# Nanobody variants against ribosomal-protein-serine N-acetyltransferase

Target, ribosomal-protein-serine N-acetyltransferase from Flavobacteriaceae: MYNFTIRLLTVEDTEVFFELIQNNKSRLEDFFAGTIKYTQTKESTLNYCKTIESKIKQRAYYPYLIFNNEELIGFIDFKNIDWSIPKAELGAFIDINFEGKGIITKSFTTLLESVVKTHGFKKLFCRISQRNVKSIALAERCGFCLEGTITKDYRTTNGELIDLNYYGKQL

Starting nanobody, numbered sequentially along the chain: QLQLVESGGGLVQAGGSMRLSCAASRNPDFSYVGWHRQAPGKQRELVAKIIYDWIDYADSVKGRFTISRDNTKNTVYLQMNSLKVEDTAVYYCAANIKYRGSTYWGQGTQVTVSS

Co-folded model of the target and the binder:
């Protein structure tokens, strides 16, 4: 039985976060290069988590961990925040065994809306490679609409420059 | 079921010392161990923690308190020196098991520092 919960990442989560990243490294490499770069070892992951706590205090970055019971299965982060609007860039990753259109999608949307209400964002956006068809589908199911394409807007872990589609959602 | 049991609390005069112990009922591989405290009418606050080889302390206890662990006895310690009246609180042991996101808490032990 699924029991999804969401909460902010803390330094106490270092081990479970490191393991999630290492167990999913091949799926993350092209879309979360920064996270991969800073989580290569347990020590670097601890340092990354310490940095995150500082960024939360500065209202610059909010990474939320998604659990199914006690198991960490994914994360949602809010970054590139412009508080004058306010708007934030959304990134999300979920374990492949929890991807889907039915009950999981609805539960994910509910969690996302609760987190957004906490911070008061008026707009969310995400930049998604055309190659990432699953993320595009999820964004569309969650009410995001394509607003444009930004050429050569991301460098993958192997150095390739790729275009990103800009999806936005008014709140 | 993992249980954490604190011991060593009690009454102590200001300036004195006290050592708290936290024994675990099983010998799991811990990714986090720590001590927290809650004074009357206040929120629970971190006192000291160990994550891997990193040890960190609340500013209010630095230089006076020392956290340590004995992996052979599956026990975590808090040595408290130069105790102050404001150190009066219920002290809780906390731990995370490797690969799990949940924190396990002990029942707490009262420390009372008299002037």
């Amino acid at each position: 039985m699924y029991n999804f919960t969401i909460r902010l990442l803390t330094v106490e989560d270092t081990e479970v976060f490191f393991e999630l990243i290492q167990n999913n490294k091949s799926r993350l490499e092209d879309f979360f290069a920064g996270t991969i770069k800073y989580t290569q070892t347990k020590e670097s992951t601890l340092n990354y988590c310490k940095t995150i706590e500082s960024k939360i205090k500065q209202r610059a970055y909010y990474p939320y961990l998604i659990f199914n019971n006690e198991e960490l299965i994914g994360f949602i982060d809010f970054k590139n925040i412009d508080w004058s609007i306010p708007k934030a860039e959304l990134g999300a990753f979920i374990d492949i065994n929890f991807e889907g259109k039915g009950i999981i999608t609805k539960s994910f949307t509910t969690l996302l809306e609760s987190v957004v209400k906490t911070h008061g964002f008026k707009k969310l956006f995400c930049r998604i490679s055309q190659r990432n068809v699953k993320s595009i589908a999820l964004a569309e199911r969650c009410g995001f609409c394509l607003e444009g394409t930004i050429t050569k807007d991301y460098r993958t872990t192997n150095g390739e420059l790729i275009d990103l589609n800009y999806y936005g959602k008014q709140l | 079921q993992l249980q954490l049991v604190e011991s060593g609390g009690g009454l102590v005069q200001a300036g004195g010392s006290m050592r708290l112990s936290c024994a675990a009922s099983r010998n799991p591989d811990f990714s986090y161990v720590g001590w927290h405290r809650q004074a009357p009418g206040k929120q629970r606050e971190l006192v000291a923690k160990i994550i891997y080889d990193w040890i960190d302390y609340a500013d209010s206890v630095k230089g006076r308190f020392t956290i340590s662990r004995d992996n052979t006895k599956n026990t975590v310690y808090l040595q408290m020196n130069s105790l102050k009246v404001e150190d009066t609180a219920v002290y809780y042991c906390a731990a995370n098991i490797k690969y799990r996101g949940s924190t396990y808490w002990g029942q707490g032990t009262q420390v009372t520092v008299s002037s």

All structures and shifts in binding were computed, not measured.

## Isoleucine in place of Asn96

The first variant put isoleucine in place of Asn96, in the binder's CDR3, and ranked about level with the starting sequence. Asparagine had donated a hydrogen bond to the backbone of target Glu12, whereas isoleucine simply rested against that loop residue. Binder Lys98 also gained a salt bridge with target Glu15, which may have offset the lost bond. The starting nanobody remained the parent sequence.

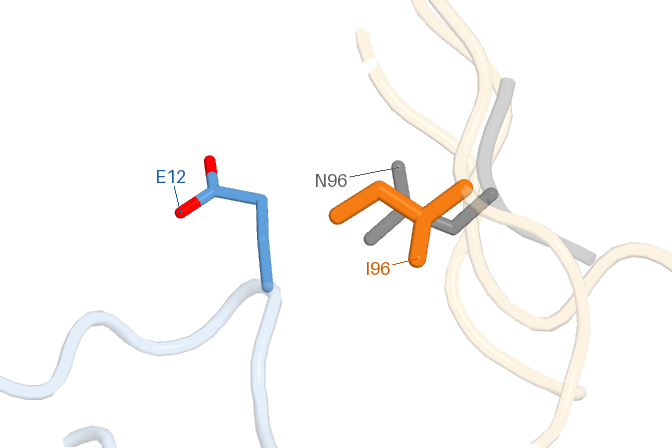
Isoleucine (orange) in place of binder Asn96 (gray), with target Glu12 in blue. In every panel, a dashed line is a polar contact in that particular model; a bond that most other predictions lack is treated as absent in the text.

## Leucine in place of Tyr52, proline in place of Gly101

With leucine in place of Tyr52 in CDR2 and proline in place of Gly101 in CDR3, the nanobody scored far below the parent sequence. Tyr52 had lain against target Thr14, Glu15 and Lys42 and hydrogen-bonded to Glu15, while the Gly101 backbone had bonded to target Arg7 and Glu70. Leucine has no hydroxyl and proline no backbone NH, so either could have been responsible. The variant could not be placed reliably on the target, and both changes were dropped.

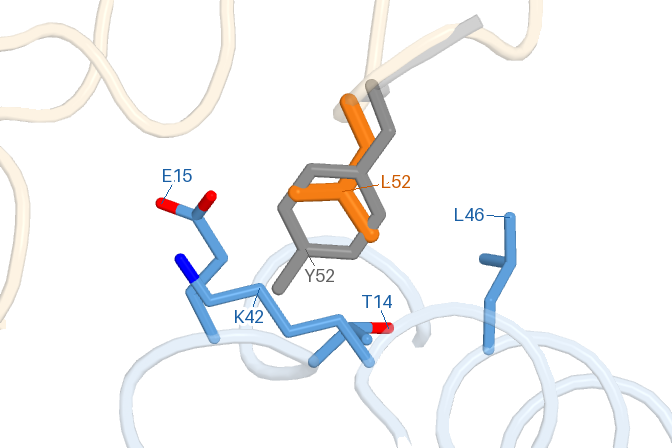
Leucine in place of binder Tyr52, with target Thr14, Glu15, Lys42 and Leu46.

## Lysine in place of Thr103

Lysine in place of Thr103, in CDR3, left predicted affinity essentially unchanged. Threonine had made no consistent contact, and lysine formed a salt bridge with target Glu12. Binder Lys98 also paired with target Glu15, and binder Ser102 hydrogen-bonded to target Glu70. These polar contacts may have only repaid the cost of shedding water. The change was not kept.

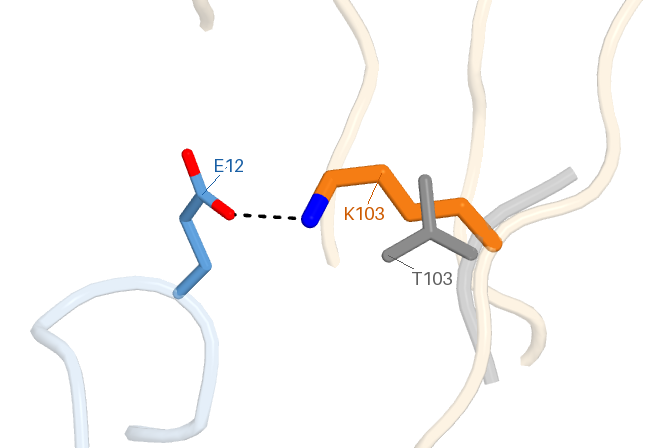
Lysine in place of binder Thr103, with target Glu12.

## Tryptophan in place of Tyr99

Computed binding went down sharply with tryptophan in place of Tyr99 in CDR3. Tyrosine had leaned on target Glu19, but the variant had no dependable modelled complex and was discarded. The larger ring may have been hard for the loop to accommodate.

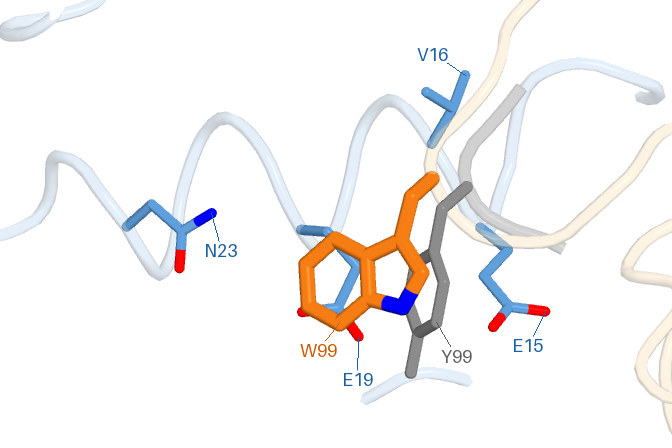
Tryptophan in place of binder Tyr99, with target Glu15, Val16, Glu19 and Asn23.

## Lysine in place of Tyr32, histidine in place of Tyr99

A variant with lysine in place of Tyr32 in CDR1 and histidine in place of Tyr99 in CDR3 ranked far lower than the parent sequence. The tyrosines had touched target Glu12 and Glu19, respectively. Without them the nanobody's position was uncertain, and this variant alone could not separate the two effects. Neither change was retained.

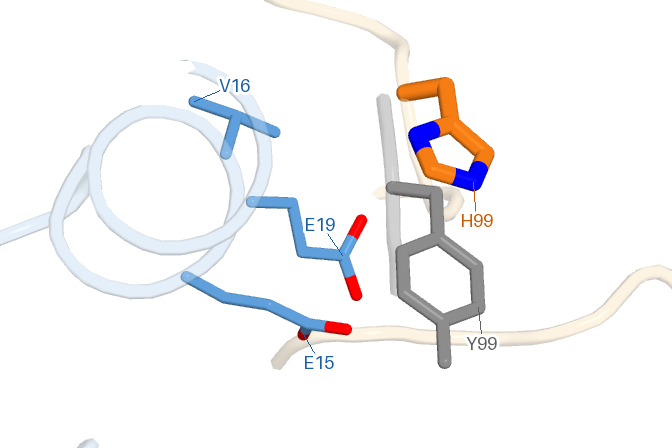
Histidine in place of binder Tyr99, with target Glu15, Val16 and Glu19.

## Arginine in place of Tyr32

With arginine in place of Tyr32, the nanobody was predicted to bind much worse. Trading a ring beside target Glu12 for a positive charge might have produced a salt bridge, yet no convincing bound arrangement emerged. Binder Lys49 already paired with that glutamate, so another cation at this particular spot may have been poorly accommodated. Tyrosine stayed.

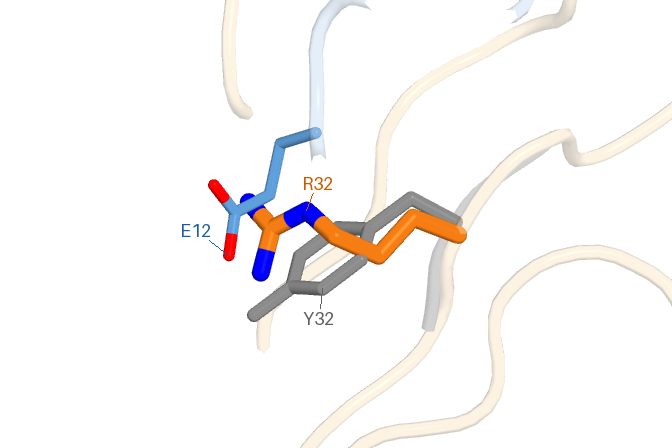
Arginine in place of binder Tyr32, overlaid on the parent sequence's pose, with target Glu12.

## Proline in place of Tyr99

Proline in place of binder Tyr99 scored far below the parent sequence. The ring that had met target Glu19 was gone, and no new contacts could be assigned with confidence. Because proline restricts the backbone, it may have denied CDR3 a suitable shape. It was set aside.

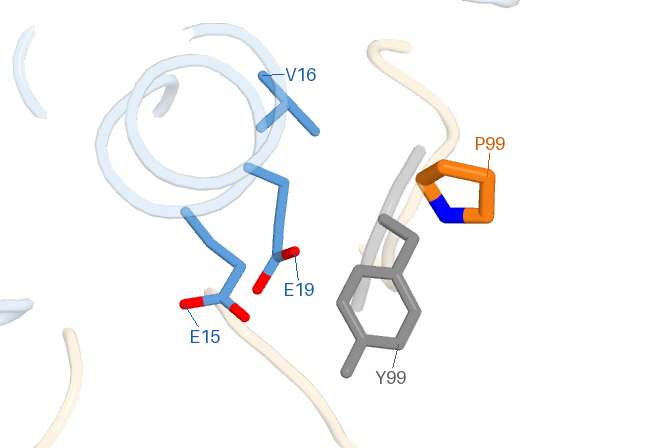
Proline in place of binder Tyr99, with target Glu15, Val16 and Glu19.

## Lysine in place of Tyr32

Predicted affinity was much lower with lysine alone in place of binder Tyr32. As with arginine, replacing the ring against target Glu12 left no trustworthy complex, suggesting that this position disfavored a long, charged side chain. Lysine was rejected. It was also sufficient to explain the earlier paired result, leaving the effect of histidine at position 99 unknown.

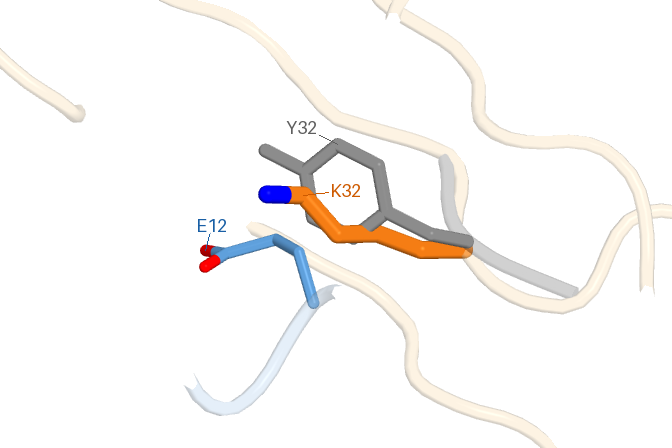
Lysine in place of binder Tyr32, overlaid on the parent sequence's pose, with target Glu12.

## Asparagine in place of Lys98

Asparagine in place of Lys98, in CDR3, sent computed binding steeply down. Lysine had lain against target Glu15, close to the like charge of target Lys42. Asparagine would have removed that repulsion, but the variant found no well-defined position. Lysine's reach, or its attraction to the acidic residues nearby, probably mattered more, and it stayed.

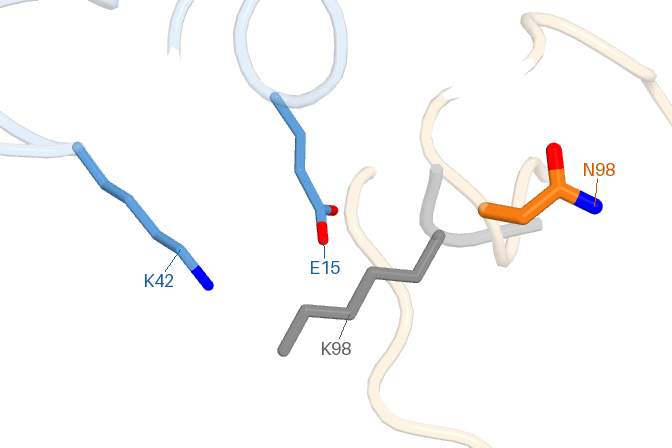
Asparagine in place of binder Lys98, with target Glu15 and Lys42.

## Glycine in place of Tyr99, lysine in place of Thr103

Combining glycine in place of Tyr99 with lysine in place of Thr103 gave a nanobody that scored above the parent sequence. Position 99 gave up target Glu19 and only grazed target Val16 and Glu70, while binder Lys103 formed a salt bridge with target Glu12. Binder Trp54 gained contact with target Val11, and binder Asn96 lost its hydrogen bond to the target Glu12 backbone.

Since the lysine alone had been neutral, the gain appeared to need glycine, by itself or together with lysine. Its flexibility may have let CDR3 settle in a way that bulky rings and rigid proline could not. This variant became the parent sequence.

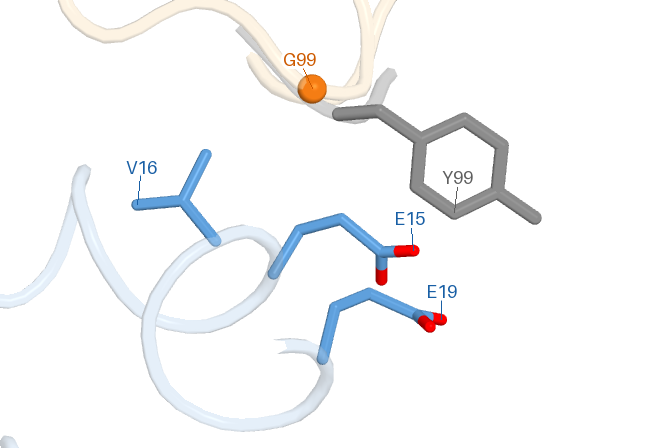
Glycine in place of binder Tyr99, with target Glu15, Val16 and Glu19.

## Tyrosine in place of Trp54

Tyrosine in place of Trp54, in CDR2, ranked far lower than the new parent sequence. Tryptophan had covered target Val11, Leu46 and Lys50, whereas the variant's placement was unreliable. A smaller ring probably could not span the nonpolar surface offered by valine, leucine and the lysine's carbon chain. Tryptophan was retained.

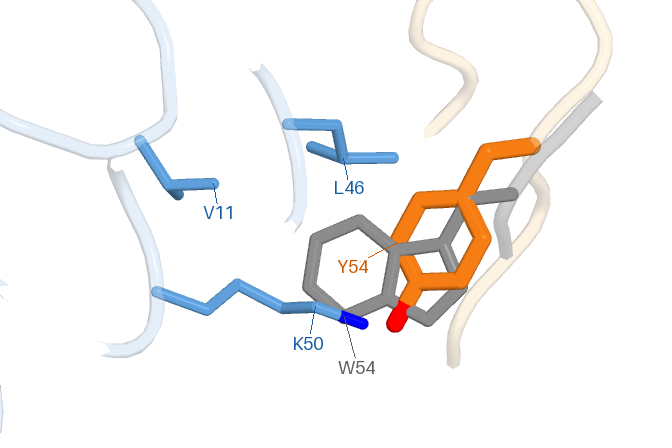
Tyrosine in place of binder Trp54, with target Val11, Leu46 and Lys50.

## Threonine in place of Ser102

Computed binding held about steady with threonine in place of Ser102 in CDR3. Serine had both touched and hydrogen-bonded to target Glu70. Threonine kept the contact without the bond, suggesting that this side-chain bond contributed little on balance. The parent sequence kept serine.

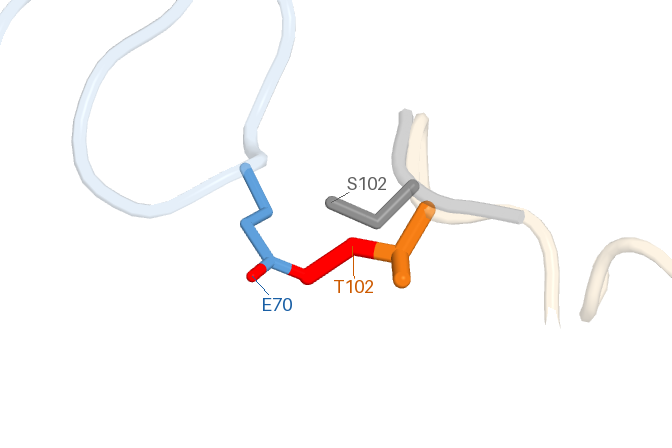
Threonine in place of binder Ser102, with target Glu70.

## Tryptophan in place of Arg100

The variant with tryptophan in place of Arg100, in CDR3, was predicted to bind worse. Both side chains rested against target Glu70, so the contacts did not explain the difference. Losing a positive charge beside that glutamate was one possible cause. The change was dropped.

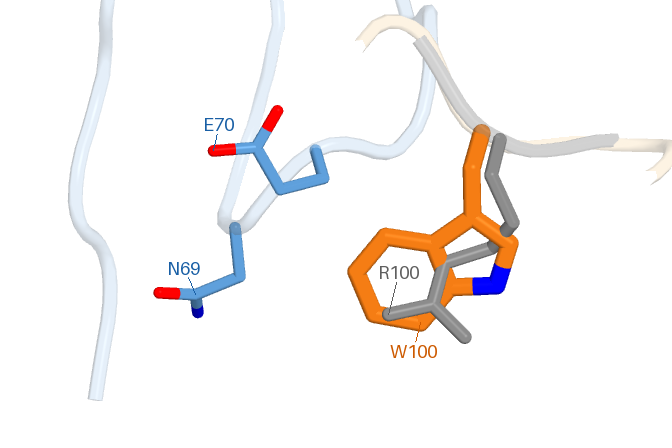
Tryptophan in place of binder Arg100, with target Asn69 and Glu70.

## Leucine in place of Tyr32

Predicted affinity was higher with leucine in place of binder Tyr32. Leucine preserved the contact with target Glu12, and binder Lys49 now pressed against that glutamate in addition to pairing with its charge. Binder Tyr52, however, lost its hydrogen bond to target Glu15. A compact, uncharged residue may have made room for Lys49 without the repulsion expected from arginine or lysine. Leucine joined the parent sequence.

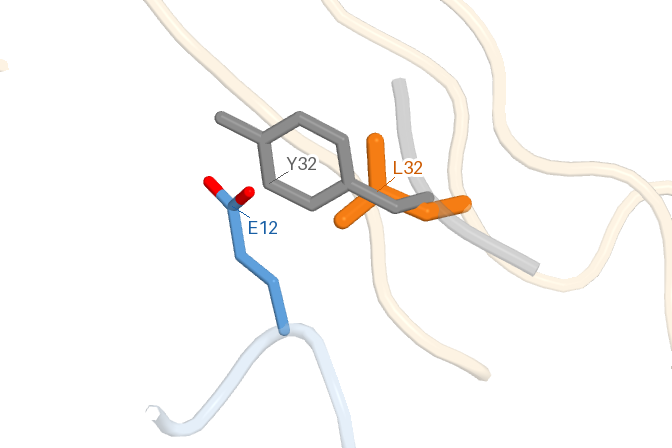
Leucine in place of binder Tyr32, with target Glu12.

## Isoleucine in place of Asn96, on the updated parent sequence

Isoleucine in place of binder Asn96 was tried again, and computed binding went up. Both residues only brushed target Glu12, but the backbone of binder Gly101 gained a hydrogen bond to target Glu70. Asparagine had already lost its own hydrogen bond, so replacing it perhaps cost less than before, and isoleucine may have helped position CDR3. A change that had been neutral in one background thus helped in another, and it was carried forward.

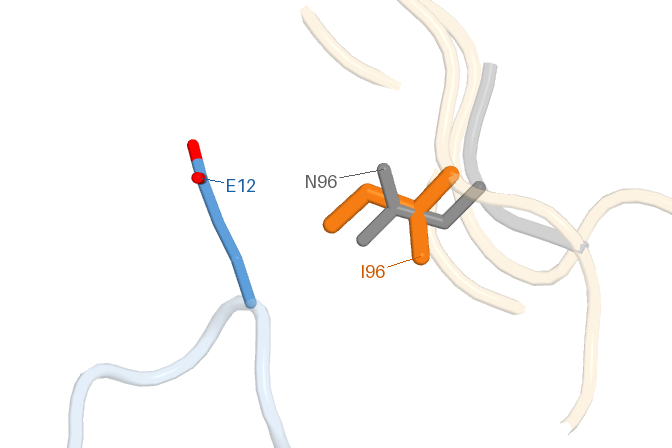
Isoleucine in place of binder Asn96, with target Glu12.

## Phenylalanine in place of Trp54

With phenylalanine in place of Trp54, the nanobody scored far below the parent sequence. The ring still met target Leu46 and Lys50 but no longer reached Val11. Binder Gly101 lost a hydrogen bond to target Glu70, and binder Ser102 traded its bonds to that residue for simple contact. Together with the tyrosine result, this suggested that tryptophan's breadth helped seat the whole nanobody. The change was not adopted.

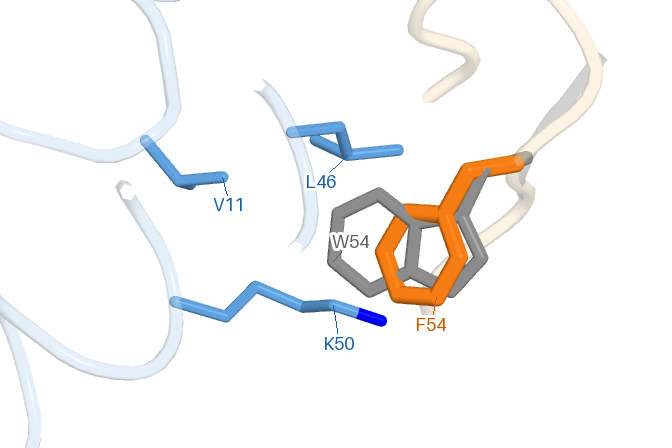
Phenylalanine in place of binder Trp54, with target Val11, Leu46 and Lys50.

## The final sequence and what the predictions favored

The best design ranked far higher than the start. It carried leucine in place of Tyr32, isoleucine in place of Asn96, glycine in place of Tyr99 and lysine in place of Thr103.

Final nanobody: QLQLVESGGGLVQAGGSMRLSCAASRNPDFSLVGWHRQAPGKQRELVAKIIYDWIDYADSVKGRFTISRDNTKNTVYLQMNSLKVEDTAVYYCAAIIKGRGSKYWGQGTQVTVSS

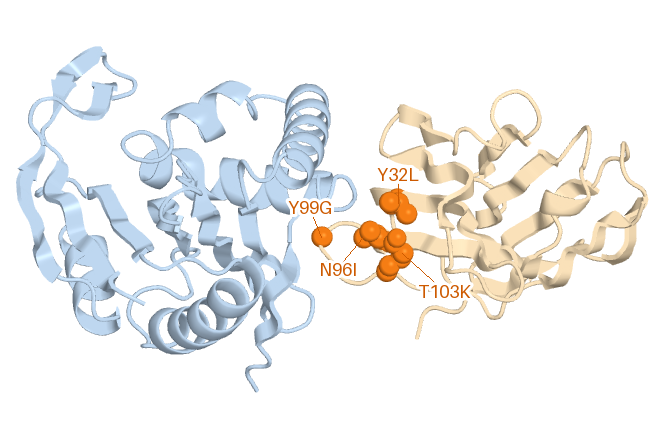
The final complex, with the target pale blue, the binder pale orange and the side chains that differ from the start as orange spheres.

In CDR2, the predictions favored a broad tryptophan at position 54 across target Val11, Leu46 and Lys50. Binder Tyr52 covered target Thr14, Glu15 and Lys42, although it was never changed alone. Around target Glu12, the preferred binder supplied nonpolar contact from Leu32 and Ile51, with salt bridges from Lys49 and Lys103.

In CDR3, the predictions favored long, positive side chains at 98 and 100, beside target Glu15 and Glu70 respectively. They also favored glycine at 99, tested alongside Lys103, and isoleucine at 96 once the other changes were present. Binder Gly101 offered backbone hydrogen bonds to target Arg7 and Glu70, and position 102 accepted serine or threonine.

The changes to avoid, by these predictions, were positive charge at binder position 32, smaller rings at 54, asparagine at 98, tryptophan or proline at 99, and tryptophan at 100. Added salt bridges alone did not guarantee higher predicted affinity.